# Sequence edits in a minibinder against a Pseudomonas Rap1a domain protein

The target is a Rap1a immunity protein domain-containing protein from Pseudomonas.

Target sequence: MKTGLMGAALAGLMWSGAAMAADPSFDGNELLGQCQIYIKLVDGGTARNDAHYDAGECGGFVLGVARSTALYGEFIPIKLKFCTPDTVTNSQLVRIVVKYLKDNPKTLSDNRTVLVWRALLDAYPCK

Starting minibinder sequence: SKKLERAFKKKKKNPTNENFIEFLEAMMEFHREVFNEMMEVMEELIADAKAKGSDPALLSMYDGTYEFLKGMKNGLLEASQKLKDQLEASN

Backbone model:
Amino acid sequence: MKTGLMGAALAGLMWSGAAMAADPSFDGNELLGQCQIYIKLVDGGTARNDAHYDAGECGGFVLGVARSTALYGEFIPIKLKFCTPDTVTNSQLVRIVVKYLKDNPKTLSDNRTVLVWRALLDAYPCK
Amino acid sequence: SKKLERAFKKKKKNPTNENFIEFLEAMMEFHREVFNEMMEVMEELIADAKAKGSDPALLSMYDGTYEFLKGMKNGLLEASQKLKDQLEASN
Repeated sequence: MKTGLMGAALAGLMWSGAAMAADPSFDGNELLGQCQIYIKLVDGGTARNDAHYDAGECGGFVLGVARSTALYGEFIPIKLKFCTPDTVTNSQLVRIVVKYLKDNPKTLSDNRTVLVWRALLDAYPCK
Repeated sequence: SKKLERAFKKKKKNPTNENFIEFLEAMMEFHREVFNEMMEVMEELIADAKAKGSDPALLSMYDGTYEFLKGMKNGLLEASQKLKDQLEASN
């Protein structure tokens, strides 16, 4: 029995009775919300005093997934490999992820890591 | 880091899925430690700034930096875990 999903579910059960529901903090709905706040701040819009928490988590998470290909490049199965330009900015990555999530609302309950990975594959296919 | 070096050499010499998985596990352990150390430094900076009554703008910037590091740790580790799962499923 795999998986990272299985591991996440077991960890939730170990921590509290709140684990009766799937943990939505690991899905695309939560990610989309955080990343829309990131974009609002970057564009100079008004945000709540605590918006830096959501914006920071979005920016960091997206960058962390994106950088994983640089660390593992030659070991990533070819069908899972995306190729971001060396000049890509964190803001560009977040905008790509937000567009993907908005364009694919049926998938918003999927795991956030999978969704970021799909978004980057869609935007930056390797030659 | 010694575990990572051994795993890298072993994977390079004999590139099997099991050796790639071992390398991924070593990389995950290394990055978990590095990011936790950086976050601990930020925790100390935040605590010191609060004790000194520092400008709220500085505190907000430190809080944002902390959350960025935590996000990056999570993104890297979760992506690594997904790769590991994929390699295990393809055996």

All structures and binding effects described here are computational predictions, and none is an experimental measurement.

Trial 1. The starting design serves as the reference, the best design so far, on which edits are made and against which they are judged. G75S and S80H change binder helix 3, where G75 grazes target F61, G64 and V65, and S80 packs against and hydrogen bonds to target Y72. The pair is predicted to be highly damaging and is dropped. The variant cannot be placed reliably on the target. Both edits add bulk where space may be scarce, but their effects cannot be separated.

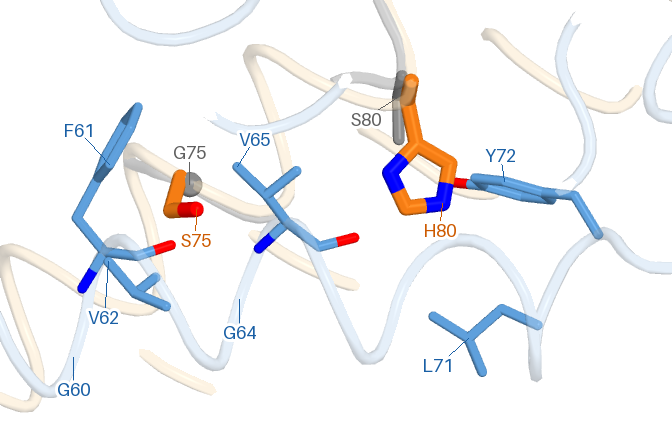
G75S and S80H overlaid on the reference pose near target F61, G64, V65 and Y72, with old side chains gray, new ones orange and target residues blue. Throughout, dashed lines are the polar contacts of just the one model drawn; the text goes by what most predictions agree on, which may be fewer bonds.

Trial 2. L76M replaces a helix 3 leucine that lies against target G64, S68 and L71. The variant scores about level with the reference, which is retained. M76 keeps the contacts with target S68 and L71 but not G64, while binder Q86 gains target M14 and binder L83 loses target I76. Either nonpolar side chain appears to serve here.

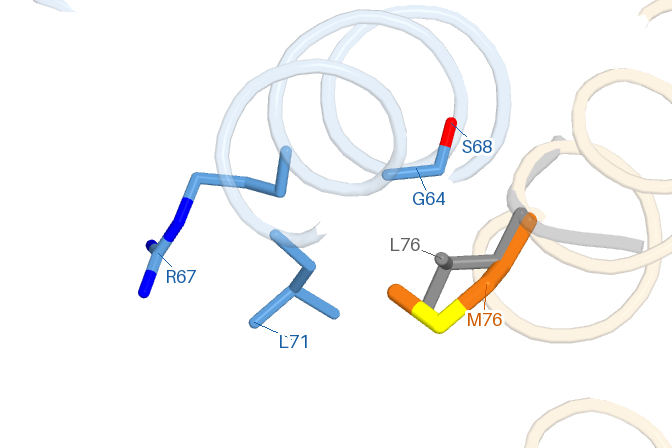
L76M beside target G64, R67, S68 and L71.

Trial 3. L83M makes the same exchange farther along helix 3, where leucine contacts target Y72 and I76. This variant scores far below the reference and is discarded. No dependable binding mode emerges, so contacts cannot explain the loss. Possibly the flexible methionine supports this nonpolar patch less well than a stiffer side chain.

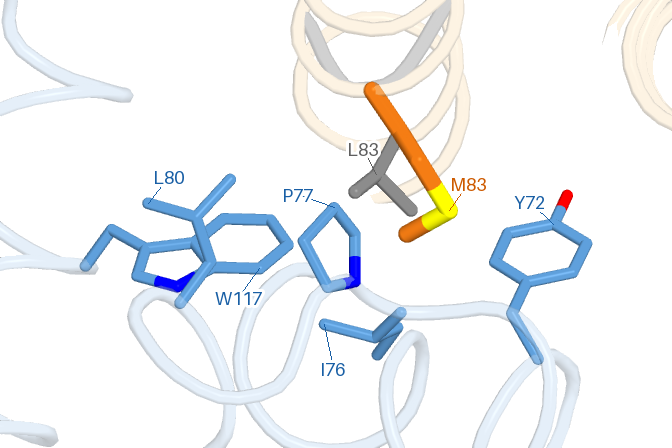
L83M overlaid on the reference pose, with target Y72, I76, P77, L80 and W117.

Trial 4. A89E introduces a negative charge near the end of helix 3, at an alanine with no persistent target contact. The edit is predicted to be tolerated, and the reference stands. E89 also makes no lasting contact, which probably explains why the added size and charge matter little.

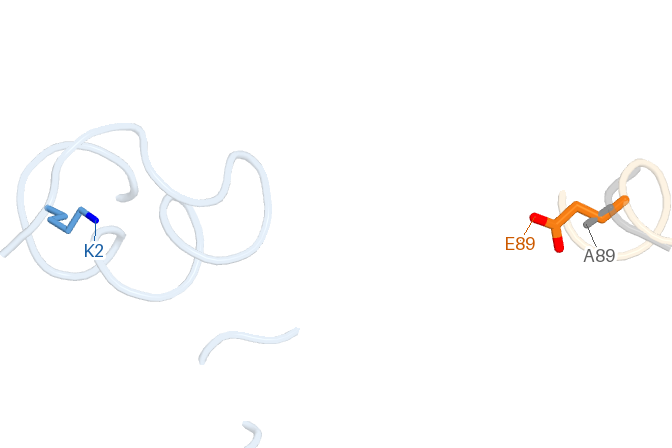
A89E shown with target K2.

Trial 5. L24G removes a helix 2 side chain that rests on target Y72, and D63M replaces a helix 3 aspartate that touches and hydrogen bonds to target Y53. Together they score far below the reference, and neither is kept. The position of the binder becomes uncertain. Glycine gives up nonpolar surface and may loosen the helix, while methionine cannot reproduce the hydrogen bonding of a carboxylate, so either edit or both could be responsible.

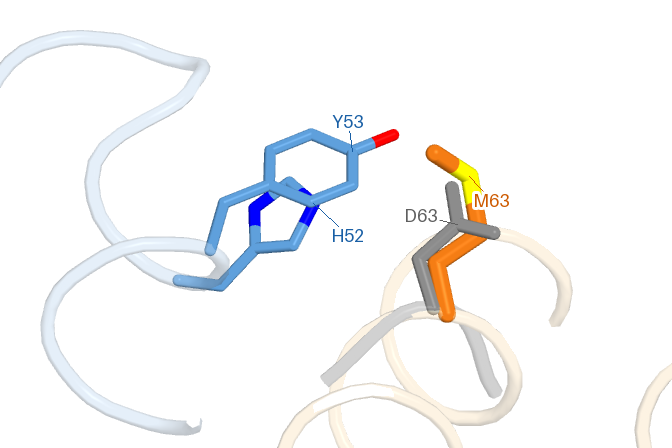
D63M overlaid on the reference pose beside target H52 and Y53.

Trial 6. F68M and L83H both alter helix 3, where F68 covers target G59, G60 and L63, and L83 meets target Y72 and I76. The combination is predicted to be severely damaging and is set aside. No reliable complex is obtained. Target glycines leave a flat surface that plausibly suits a phenyl ring, and histidine may be too polar for binder position 83, although neither edit is tested alone.

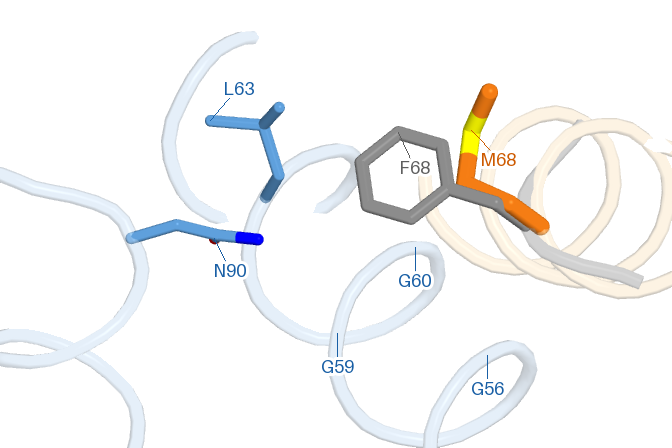
F68M overlaid on the reference pose, with target G56, G59, G60 and L63.

Trial 7. S60E replaces a serine early in helix 3 that hydrogen bonds to target H52. Scoring far below the reference, the variant is rejected. Its placement is too uncertain to assign new contacts. The longer, charged glutamate may not fit where the helix approaches the target histidine.

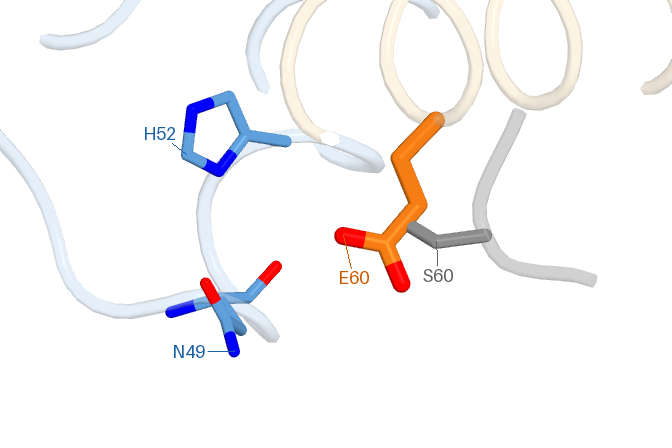
S60E near target N49 and H52.

Trial 8. M27V shortens a helix 2 side chain that spans target L71 and Y72. The result is roughly equal to the reference, and the edit is not adopted. V27 reaches only target Y72, and binder Q86 loses its contact with target L80. A smaller nonpolar residue seems sufficient, suggesting that the reach to target L71 adds little.

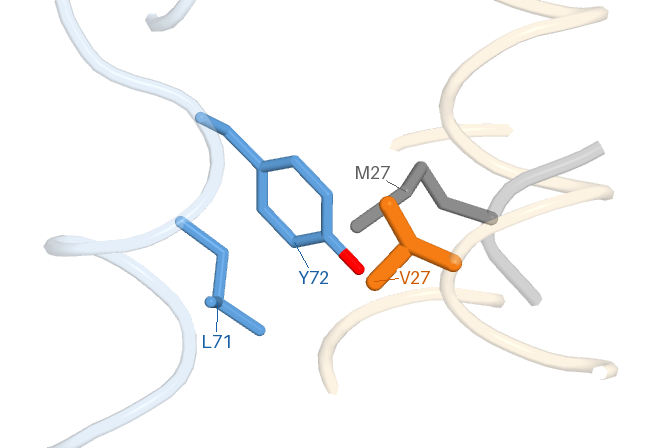
M27V beside target L71 and Y72.

Trial 9. M72T changes the middle of helix 3, where methionine lies against target G60 and L63 and shares a backbone hydrogen bond with that glycine. The edit is predicted to be strongly damaging, so methionine stays. The variant has no well-defined bound position. Threonine is short, polar and branched close to the backbone, so it may both leave this surface uncovered and weaken the helix.

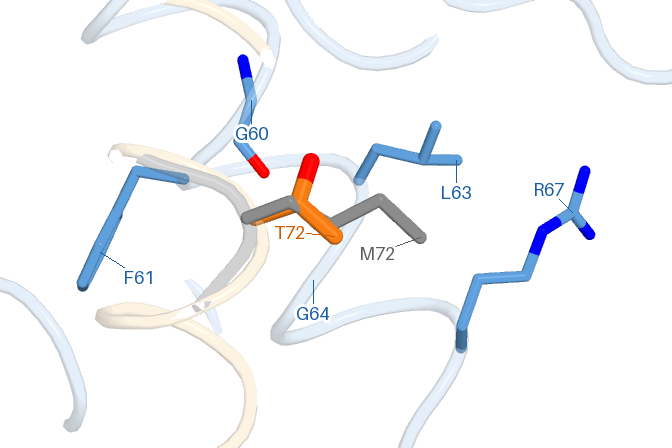
M72T overlaid on the reference pose, with target G60, F61, L63, G64 and R67.

Trial 10. D63E and K82F are made together in helix 3. Binder D63 packs against and hydrogen bonds to target Y53, while binder K82 leans on target T113 and V114. The variant scores far above the reference and replaces it, carrying both edits forward. E63 keeps the interactions with target Y53 and adds a hydrogen bond to target H52. F82 settles against target L80, V114 and W117, and binder L76 loses target S68 and L71. An aromatic ring plausibly suits that hydrophobic patch better than a charged lysine, and glutamate reaches farther than aspartate, but the gain cannot be assigned to either edit alone.

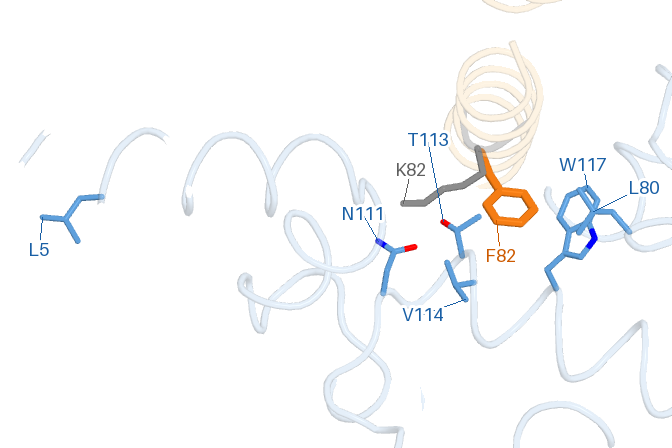
K82F among target L80, T113, V114 and W117.

Trial 11. S80A removes the hydroxyl through which this helix 3 serine hydrogen bonds to target Y72. The edit is predicted to be tolerated without clear benefit, and serine is retained. A80 still touches the tyrosine, which gains packing from binder H31 and a hydrogen bond with the backbone of binder L76. Binder A79 loses target V65. The serine hydrogen bond appears dispensable, perhaps because the new contacts compensate.

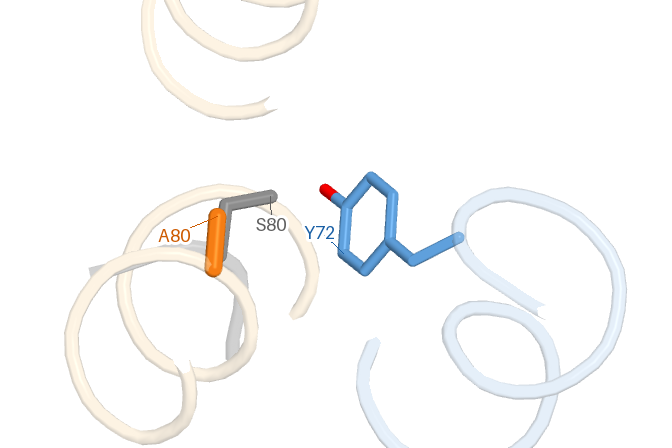
S80A next to target Y72.

Trial 12. K11F puts an aromatic ring in helix 1, where lysine rests against F75 in a target loop. The variant scores about the same as the reference and is not taken forward. F11 contacts the same phenylalanine, so pairing two rings apparently offers no net advantage over the hydrocarbon portion of lysine.

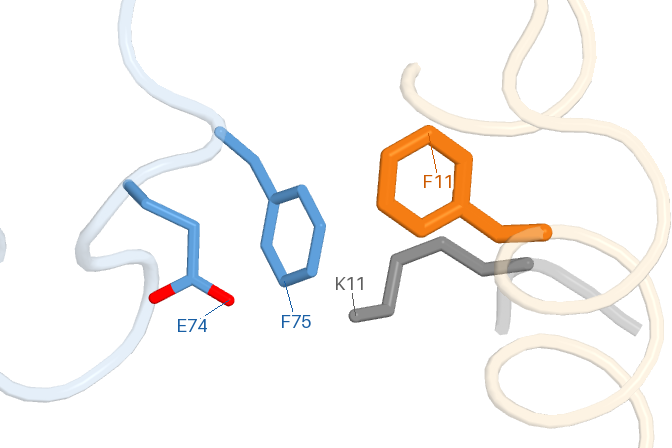
K11F with target E74 and F75.

Trial 13. F82Y adds a hydroxyl to the helix 3 ring that contacts target L80, V114 and W117. The predicted effect is neutral, and phenylalanine remains in the reference. Y82 has the same partners, which suggests that the ring does the packing and the hydroxyl is simply accommodated.

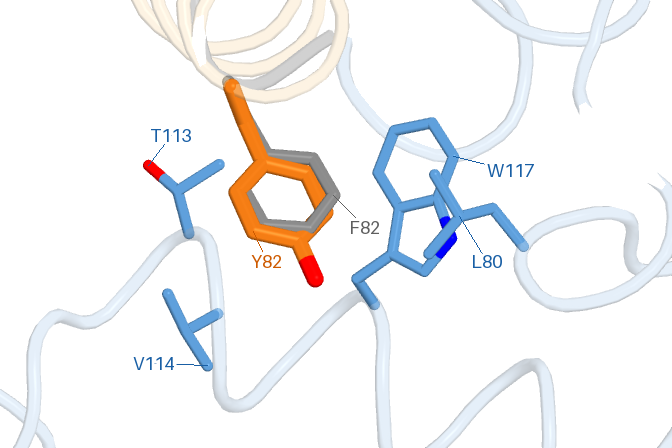
F82Y among target L80, T113, V114 and W117.

Trial 14. E67G removes a helix 3 side chain that touches target Y53 and G56 and lies close to the similarly charged target E57. The edit is predicted to be advantageous and enters the reference. G67 forms a backbone-to-backbone hydrogen bond with target E57. Target Y53 gains packing from binder Y66 and a hydrogen bond from binder K70, and binder M72 reaches target G64, although binder E63 loses its bond to target H52. Relief of charge repulsion, a closer approach of the helices, or both may outweigh the usual cost of glycine in a helix.

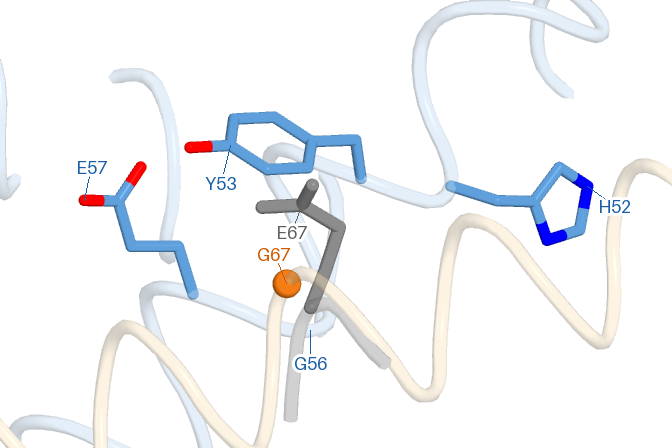
E67G facing target H52, Y53, G56 and E57.

Trial 15. L83Y replaces the helix 3 leucine that now contacts target Y72, I76 and W117. The variant scores on a par with the reference, so leucine is kept. Y83 holds on to target Y72 and I76 and trades the tryptophan contact for a hydrogen bond to target S68. Binder P15 loses target F75, and binder A79 loses target W117. A rigid ring may preserve packing that methionine does not, although the reference has changed since trial 3.

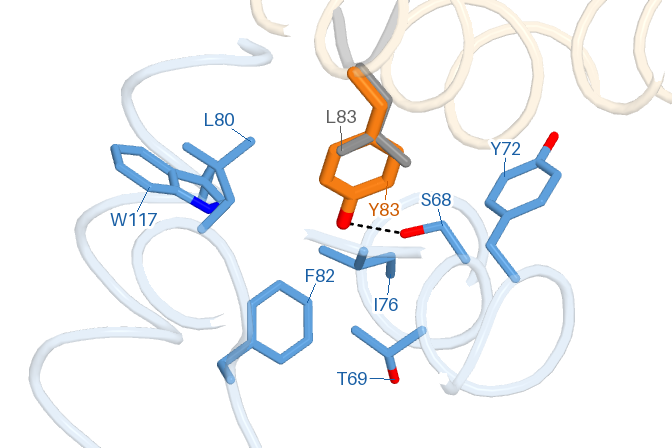
L83Y with target S68, Y72, I76, L80 and W117.

Trial 16. S60A trims a helix 3 serine that, in the current reference, touches target H52 without a hydrogen bond. The edit is predicted to be tolerated and leaves the reference unchanged. A60 maintains the histidine contact. Taken with S60E, this suggests that small size or lack of charge matters more here than the hydroxyl.

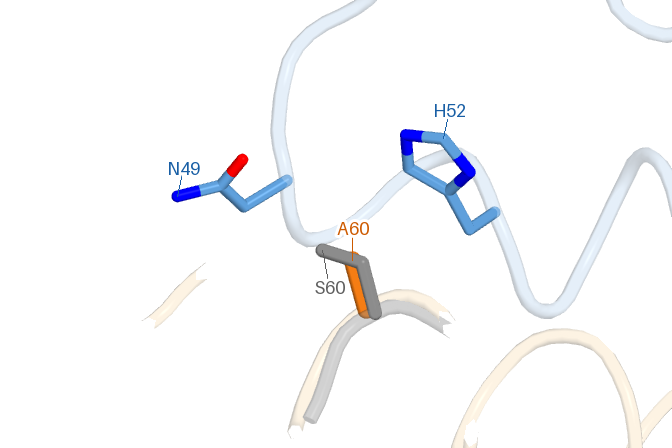
S60A near target N49 and H52.

Trial 17. K11L exchanges the helix 1 lysine lying against target F75 for leucine. The variant scores above the reference and takes its place. L11 contacts the same residue, while binder S80 no longer packs against target Y72 but keeps its hydrogen bond. The contacts alone do not explain the gain. Since phenylalanine brings no benefit at this position, the compact shape of leucine or its preference for helices may matter more than hydrophobicity alone.

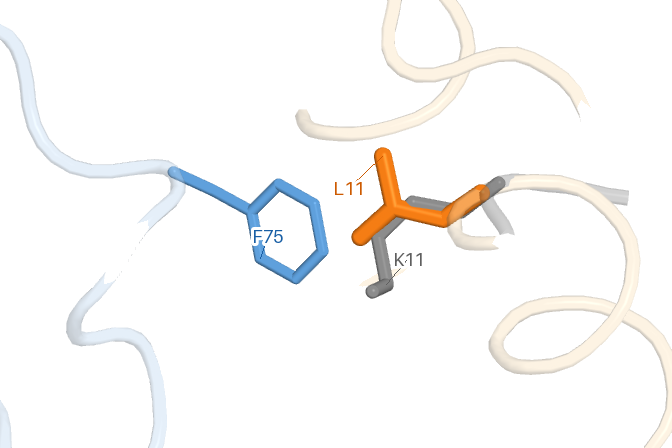
K11L beside target F75.

The best design overall carries K11L, D63E, E67G and K82F. It scores far above the starting design, and its interface is predicted with confidence.

Final sequence: SKKLERAFKKLKKNPTNENFIEFLEAMMEFHREVFNEMMEVMEELIADAKAKGSDPALLSMYEGTYGFLKGMKNGLLEASQFLKDQLEASN

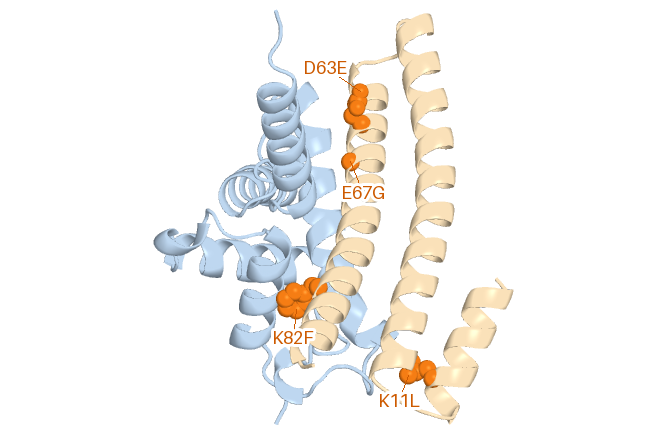
The whole final complex, with the target pale blue, the binder pale orange and the side chains that differ from the start as orange spheres.

The predictions favor a binder that lays helix 3 closely along the glycine-rich target surface from G56 to G64. Large nonpolar side chains at binder F68 and M72 cover this surface, and glycine is preferred to glutamate at binder position 67, opposite target E57. Farther along, phenylalanine or tyrosine at binder position 82 fits target L80, V114 and W117, although the benefit of the ring is seen only together with D63E. Leucine or tyrosine at binder position 83 meets target Y72 and I76.

Binder F20, F23, L24 and M27 supply further nonpolar packing around target Y72, and leucine is the best residue tried at binder position 11, against target F75. Binder position 60 suits a small, uncharged side chain. Modelled polar contacts link binder K70 to target Y53 and binder E78 to target R112 and T113, but no edit tests them. Binder positions 27, 76, 80 and 89 allow some variation.

The predictions argue against glutamate at binder positions 60 and 67, threonine at 72 and methionine at 83. They also disfavor the pairs G75S with S80H, L24G with D63M, and F68M with L83H, without showing which member of each is responsible.